The surface this nanobody covers on TsaE, a tRNA threonylcarbamoyladenosine biosynthesis protein from Spirochaetota, takes in helices, strands, connecting loops and the end of the chain. It mixes acidic and basic side chains with nonpolar ones.

Target sequence: MNKSFISKSVEDTFNIGKSLATDVKPGDVFLISGSLGAGKSVLIRGIAYGLGVEEDLPSPTYTLVNEYSGKYKIYHFDFYRVEDPYELYEIGFEEYIYSDAVSFIEWPSKCGDMTPVDAIVVEINLRGDEREIHITWKK

Starting nanobody: EVQLVESGGGLVQAGGSLRLFCAASGFSLGGAQIAWLRQAPGKRREWVALINPRGKIYYADSVKDRFTISRDNAKNTVSLQMNSLKPEDTAIYFCARTIEVFETLWGQGTQVTVSS

All structures here are computed, and each effect on binding comes from a model's score for the interface, with nothing measured. Numbering runs sequentially along each chain and follows no antibody scheme. Each design modifies the incumbent, the best design so far, and is compared with it.

## Design 1: positions 98 and 100

The binder's CDR3 receives alanine in place of Thr98, which rests against target Thr115, and serine in place of Glu100, which has no lasting contact. Predicted affinity increases, and this design becomes the incumbent.

Ala98 meets both Thr115 and Val117 of the target, while Ser100 grazes Thr115 and Lys138. Binder Arg97 also gains a salt bridge to target Asp113. Smaller side chains may let the loop settle closer, though neither change can be credited alone.

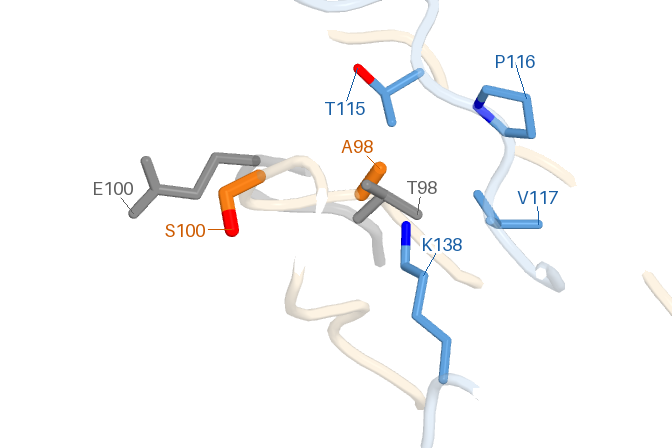
Alanine in place of Thr98 and serine in place of Glu100 near target Thr115, Val117 and Lys138, with old side chains gray, new ones orange and target residues blue. Here and below, any dashes link polar atoms that lie close in one sampled model; the text counts only contacts that most of the models share.

## Design 2: position 104

Arginine goes in place of Thr104, a CDR3 residue that lies against target Val117 and hydrogen-bonds to its backbone and to Lys138. The change is predicted to impair binding severely.

The model cannot place the binder reliably. Arginine probably cannot reproduce threonine's short-range bonds, and it would bring positive charge toward the lysine.

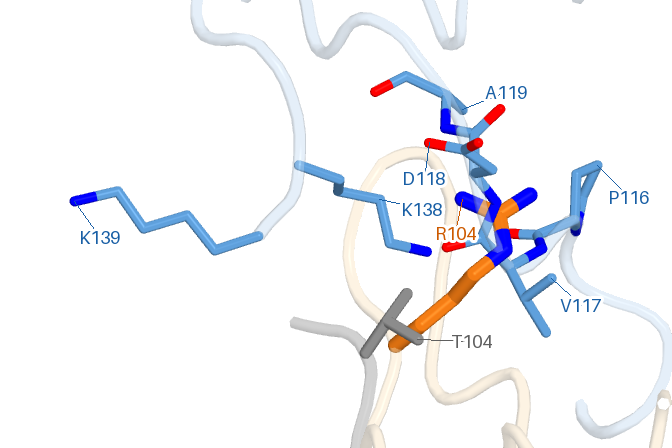
Arginine in place of Thr104, overlaid on the incumbent's pose near target Val117, Asp118 and Lys138.

## Design 3: position 103

Next comes tyrosine in place of Glu103, a CDR3 residue that only brushes target Lys138. This design is far inferior by the score.

No dependable binding geometry emerges, and so faint a contact does not explain why. The glutamate may help shape the loop or complement nearby positive charge.

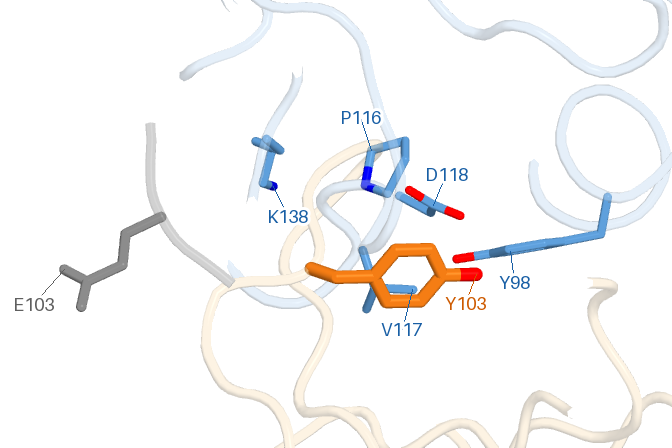
Tyrosine in place of Glu103, overlaid on the incumbent's pose near target Val117, Asp118 and Lys138.

## Design 4: positions 52, 54 and 101

CDR2 takes tryptophan in place of Asn52, which hydrogen-bonds to target Glu94, and methionine in place of Arg54, which lies against target Tyr86 and Tyr89. CDR3 takes tryptophan in place of Val101, which nestles against target Leu31, Pro108 and Ser109. Predicted affinity decreases sharply.

The binder's placement becomes uncertain. Two large rings may overcrowd sites that held compact residues, but the three effects cannot be separated.

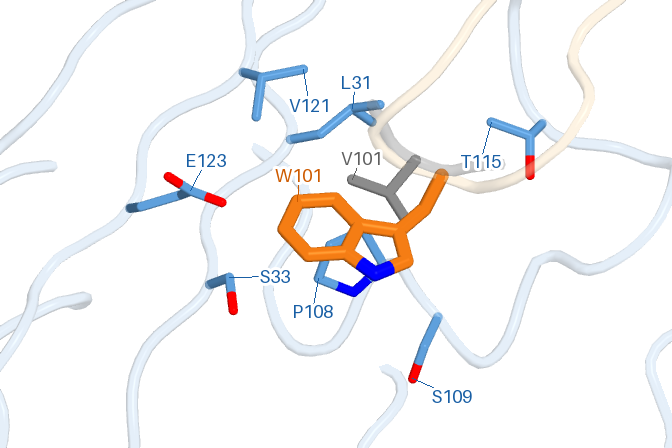
Tryptophan in place of Val101, with target Leu31, Pro108 and Ser109.

## Design 5: positions 52 and 101

Here the binder has valine in place of Asn52, the partner of target Glu94, and glutamate in place of Val101, which meets target Leu31, Pro108 and Ser109. The result is expected to be a much weaker binder.

Val52 cannot hydrogen-bond through its side chain and only skims target Tyr89 and Glu94. Glu101 retains Pro108 and Ser109 but loses Leu31. Removing a polar bond and putting charge on a largely nonpolar patch could each be costly.

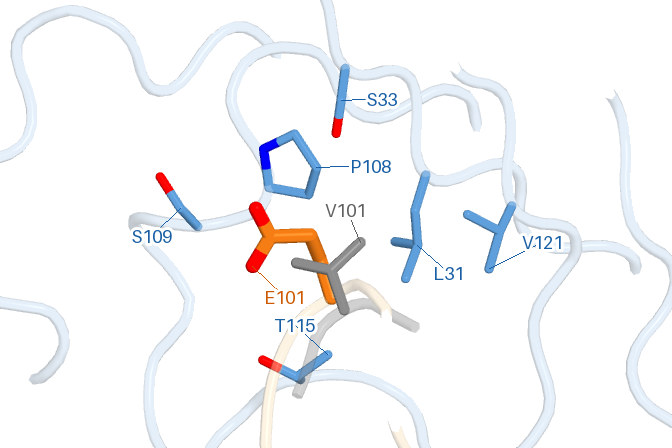
Glutamate in place of Val101, with target Leu31, Pro108 and Ser109.

## Design 6: position 98

This design puts asparagine in place of Ala98, the CDR3 residue touching target Thr115 and Val117. The change is predicted to improve binding and is carried forward.

Asn98 stays against Thr115 and hydrogen-bonds to target Lys138 and the backbone of Gly112. Binder Phe102 also gains a backbone bond to target Lys139. An amide can both donate and accept hydrogen bonds, which probably suits this polar spot.

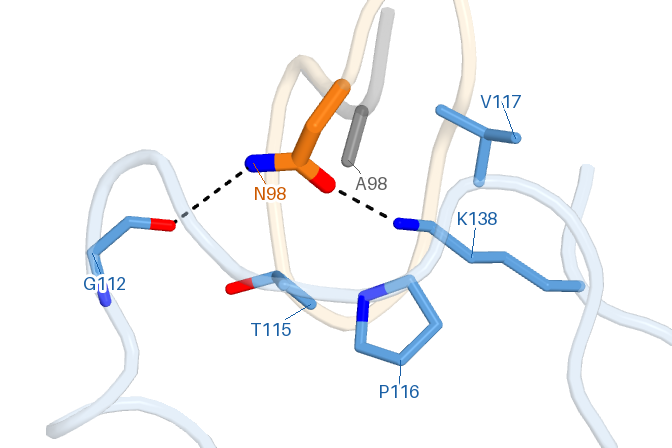
Asparagine in place of Ala98, with target Gly112, Thr115, Val117 and Lys138.

## Design 7: positions 31 and 50

The changes are valine in place of Gly31, a CDR1 residue grazing target Asp113, and phenylalanine in place of Leu50, a CDR2 residue against target Tyr98. By the score, the design is inferior to the incumbent.

Val31 still only grazes Asp113, while Phe50 keeps Tyr98 and also reaches target Glu94. These contacts do not account for the decline, which might reflect crowding by the ring or lost flexibility at the glycine.

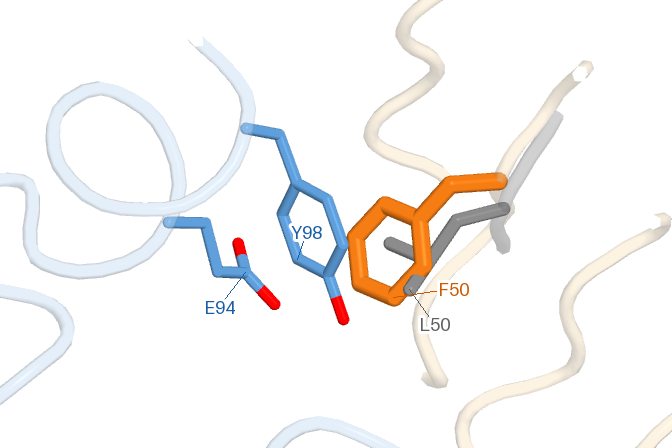
Phenylalanine in place of Leu50, with target Glu94 and Tyr98.

## Design 8: positions 58, 96 and 101

Glutamine goes in place of Tyr58 in CDR2, which hydrogen-bonds to target Glu94 and lies against it and Glu95. CDR3 receives phenylalanine in place of Ala96, which touches target Val117, and isoleucine in place of Val101, beside target Leu31, Pro108 and Ser109. Together they are predicted to impair binding greatly.

Gln58 merely touches Glu94, and Phe96 stays on Val117. Ile101 loses Ser109 but gains a backbone bond to target Lys138. In the framework, binder Arg45 loses its salt bridge to target Asp118. Added bulk in CDR3 may shift the binder, and the missing ring at 58 may also contribute.

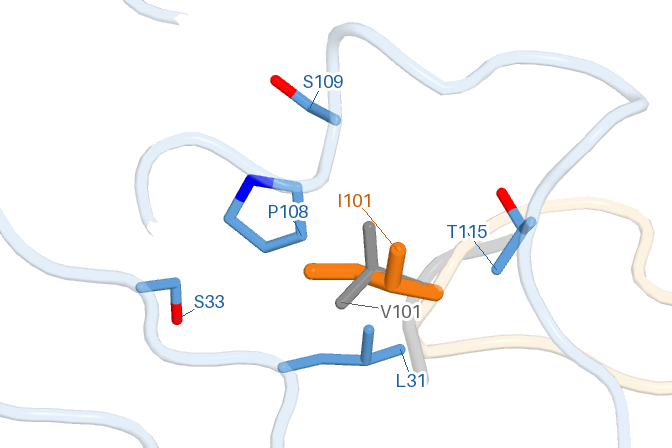
Isoleucine in place of Val101, with target Leu31, Pro108 and Ser109.

## Design 9: positions 52 and 104

The binder carries lysine in place of Asn52, which bonds to target Glu94, and isoleucine in place of Thr104, which bonds to target Lys138 and the Val117 backbone. Predicted affinity decreases steeply.

The model settles on no trustworthy complex. Isoleucine keeps threonine's branching but, like arginine, lacks its hydroxyl, which may be what this site needs. The lysine could also be responsible, despite the acidic residue nearby.

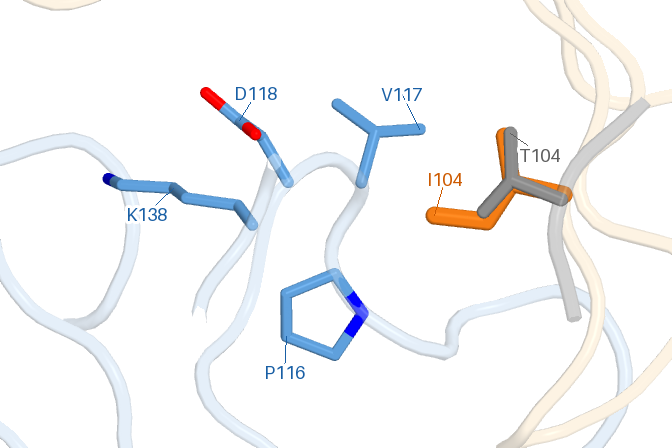
Isoleucine in place of Thr104, with target Val117, Asp118 and Lys138.

## Design 10: position 97

Asparagine goes in place of Arg97, the CDR3 residue that forms a salt bridge with target Asp113. A weaker binder is expected.

Asn97 makes no persistent contact, and neighboring Asn98 loses its hydrogen bonds to target Gly112 and Lys138. Contacts gained elsewhere evidently do not compensate. Arginine may matter as much for arranging the loop as for its charge.

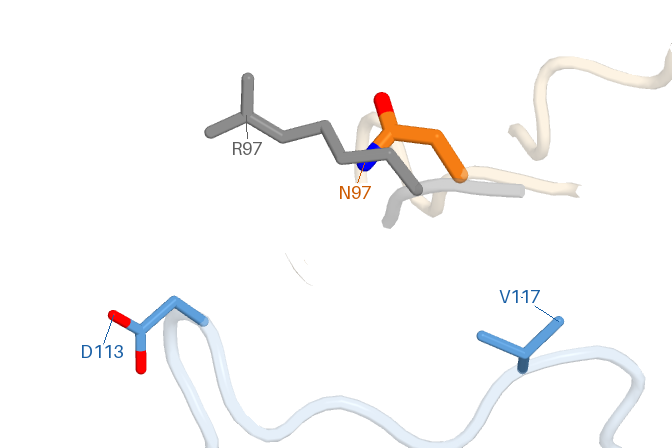
Asparagine in place of Arg97, with target Asp113 and Val117.

## Design 11: positions 28, 30 and 53

CDR1 takes threonine in place of Ser28 and serine in place of Gly30, two residues with no regular target contact. CDR2 takes alanine in place of Pro53, which lightly touches target Tyr89 and Asp113. The design is superior by the score and becomes the incumbent.

Thr28 and Ser30 remain out of contact, while Ala53 sits against Asp113. Binder Gln33 regains a bond to the backbone of target Thr115, and binder Tyr58 moves its hydrogen bond from target Glu94 to Glu95. The Arg97 salt bridge and the bond from Asn98 to target Gly112 disappear, so neither seems indispensable. The loops may seat better overall, but no single change is isolated.

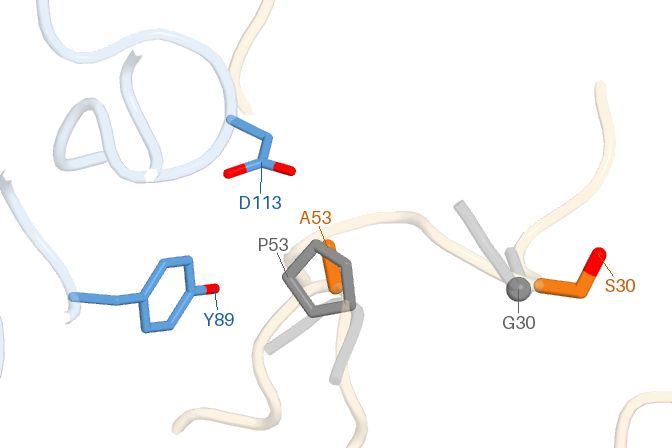
Alanine in place of Pro53 and serine in place of Gly30, with target Tyr89 and Asp113.

## Design 12: position 58

The change is phenylalanine in place of Tyr58, a CDR2 residue that spans target Glu94, Glu95 and Tyr98 and hydrogen-bonds to Glu95. Predicted affinity is essentially unchanged, so the incumbent stays.

Phe58 touches all three residues without the hydrogen bond. This suggests that the ring supplies most of the position's value and the hydroxyl little.

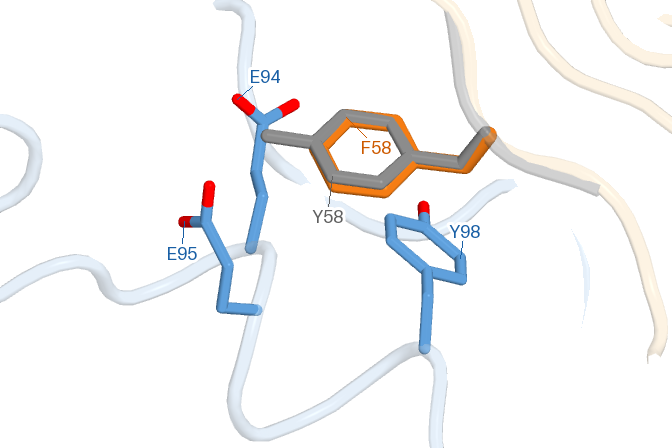
Phenylalanine in place of Tyr58, with target Glu94, Glu95 and Tyr98.

## Design 13: positions 98 and 102

CDR3 has alanine in place of Asn98, which touches target Thr115 and bonds to Lys138, and tyrosine in place of Phe102, which lies on target Val121 and Glu123 and makes a backbone bond with Lys139. The design is about level with the incumbent by the score and is not adopted.

Ala98 gives up Lys138 and touches Val117 again. Tyr102 keeps phenylalanine's contacts and adds a hydrogen bond to target Ser33. Since alanine was earlier inferior to asparagine, a gain at 102 may offset a loss at 98, though tyrosine is not tested alone.

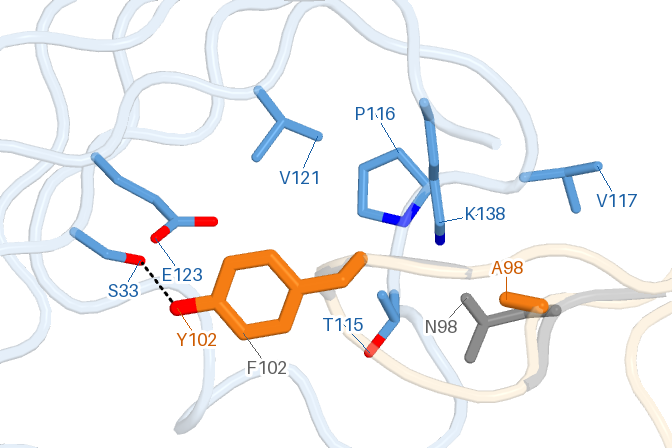
Tyrosine in place of Phe102 and alanine in place of Asn98, with target Ser33, Thr115, Val121, Glu123 and Lys138.

## Design 14: positions 52, 58 and 101

CDR2 receives tryptophan in place of Asn52, bonded to target Glu94, and alanine in place of Tyr58, which covers target Glu94, Glu95 and Tyr98. CDR3 receives histidine in place of Val101, against target Leu31, Pro108 and Ser109. This is expected to be a far weaker binder.

Its orientation on the target is left in doubt. A broad contact is stripped away while rings enter two apparently tight sites, and any of these could be the cause.

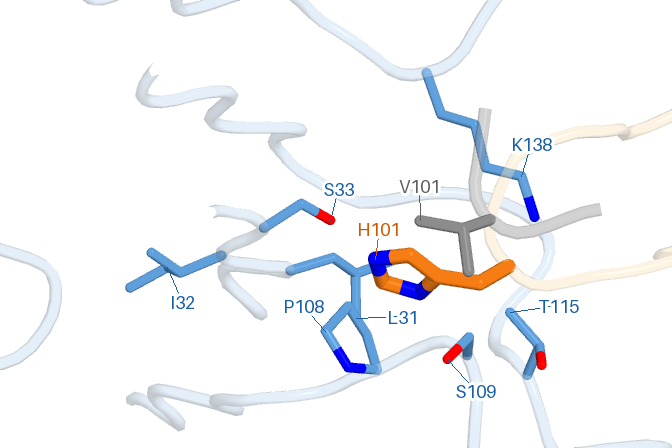
Histidine in place of Val101, overlaid on the incumbent's pose near target Leu31, Pro108 and Ser109.

## Design 15: positions 58 and 101

The binder takes lysine in place of Tyr58, the ring over target Glu94, Glu95 and Tyr98, and threonine in place of Val101, the contact for target Leu31, Pro108 and Ser109. The pair is predicted to impair binding heavily.

Lys58 forms a salt bridge with Glu95 but leaves Glu94 and Tyr98. Thr101 bonds to the backbone of target Pro108 and Gly112 but leaves Leu31. Binder Asn52 also loses target Glu94. The new polar bonds, which must compete with water, apparently cannot repay the lost packing.

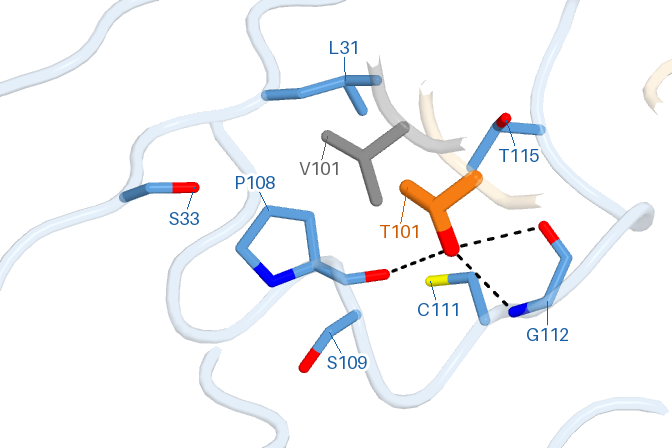
Threonine in place of Val101, with target Leu31, Pro108, Ser109 and Gly112.

## Design 16: position 98

Aspartate goes in place of Asn98, the CDR3 residue touching target Thr115 and hydrogen-bonding to Lys138. Predicted affinity decreases drastically.

No convincing arrangement of the complex remains. Aspartate is about the size of asparagine, and neutral threonine and alanine are both accommodated, so charge is the likely problem. A carboxylate may be poorly solvated among the target's backbone carbonyls, even with a lysine close by.

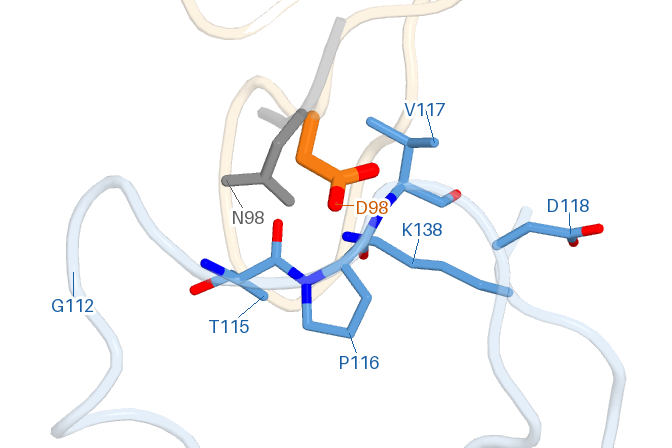
Aspartate in place of Asn98, overlaid on the incumbent's pose near target Gly112, Thr115 and Lys138.

## The resulting nanobody

Design 11 is the best overall, far superior to the start by the score and with a confidently modelled interface. It differs from the start at Thr28, Ser30, Ala53, Asn98 and Ser100.

Final sequence: EVQLVESGGGLVQAGGSLRLFCAASGFTLSGAQIAWLRQAPGKRREWVALINARGKIYYADSVKDRFTISRDNAKNTVSLQMNSLKPEDTAIYFCARNISVFETLWGQGTQVTVSS

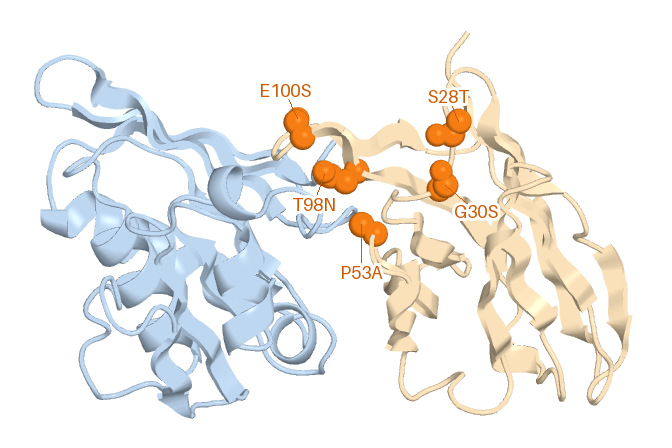
The final complex, with the target pale blue, the binder pale orange and side chains that differ from the start as orange spheres.

Along the target's Thr115 to Val117 loop and Lys138, the predictions favor small, neutral binder residues: asparagine at 98, threonine at 104 and, less certainly, serine at 100. They also favor keeping Arg97 and Glu103, although the final contacts explain neither. Binder position 102 suits an aromatic ring over target Val121 and Glu123, and position 101 a compact nonpolar valine against target Leu31, Pro108 and Ser109.

At target Glu94, Glu95 and Tyr98, the predictions favor binder Asn52 and either tyrosine or phenylalanine at 58. Every replacement at 52 or 101 fares poorly, but always alongside other changes, so those preferences are provisional. The binder's Arg44, Arg45 and Lys56, never varied, supply salt bridges to target Asp28, Asp118 and Glu95, respectively.

The predictions argue most directly against aspartate at binder position 98, tyrosine at 103 and arginine at 104. More tentatively, they discourage adding bulk at close contacts or trading well-fitted packing for extra polar bonds.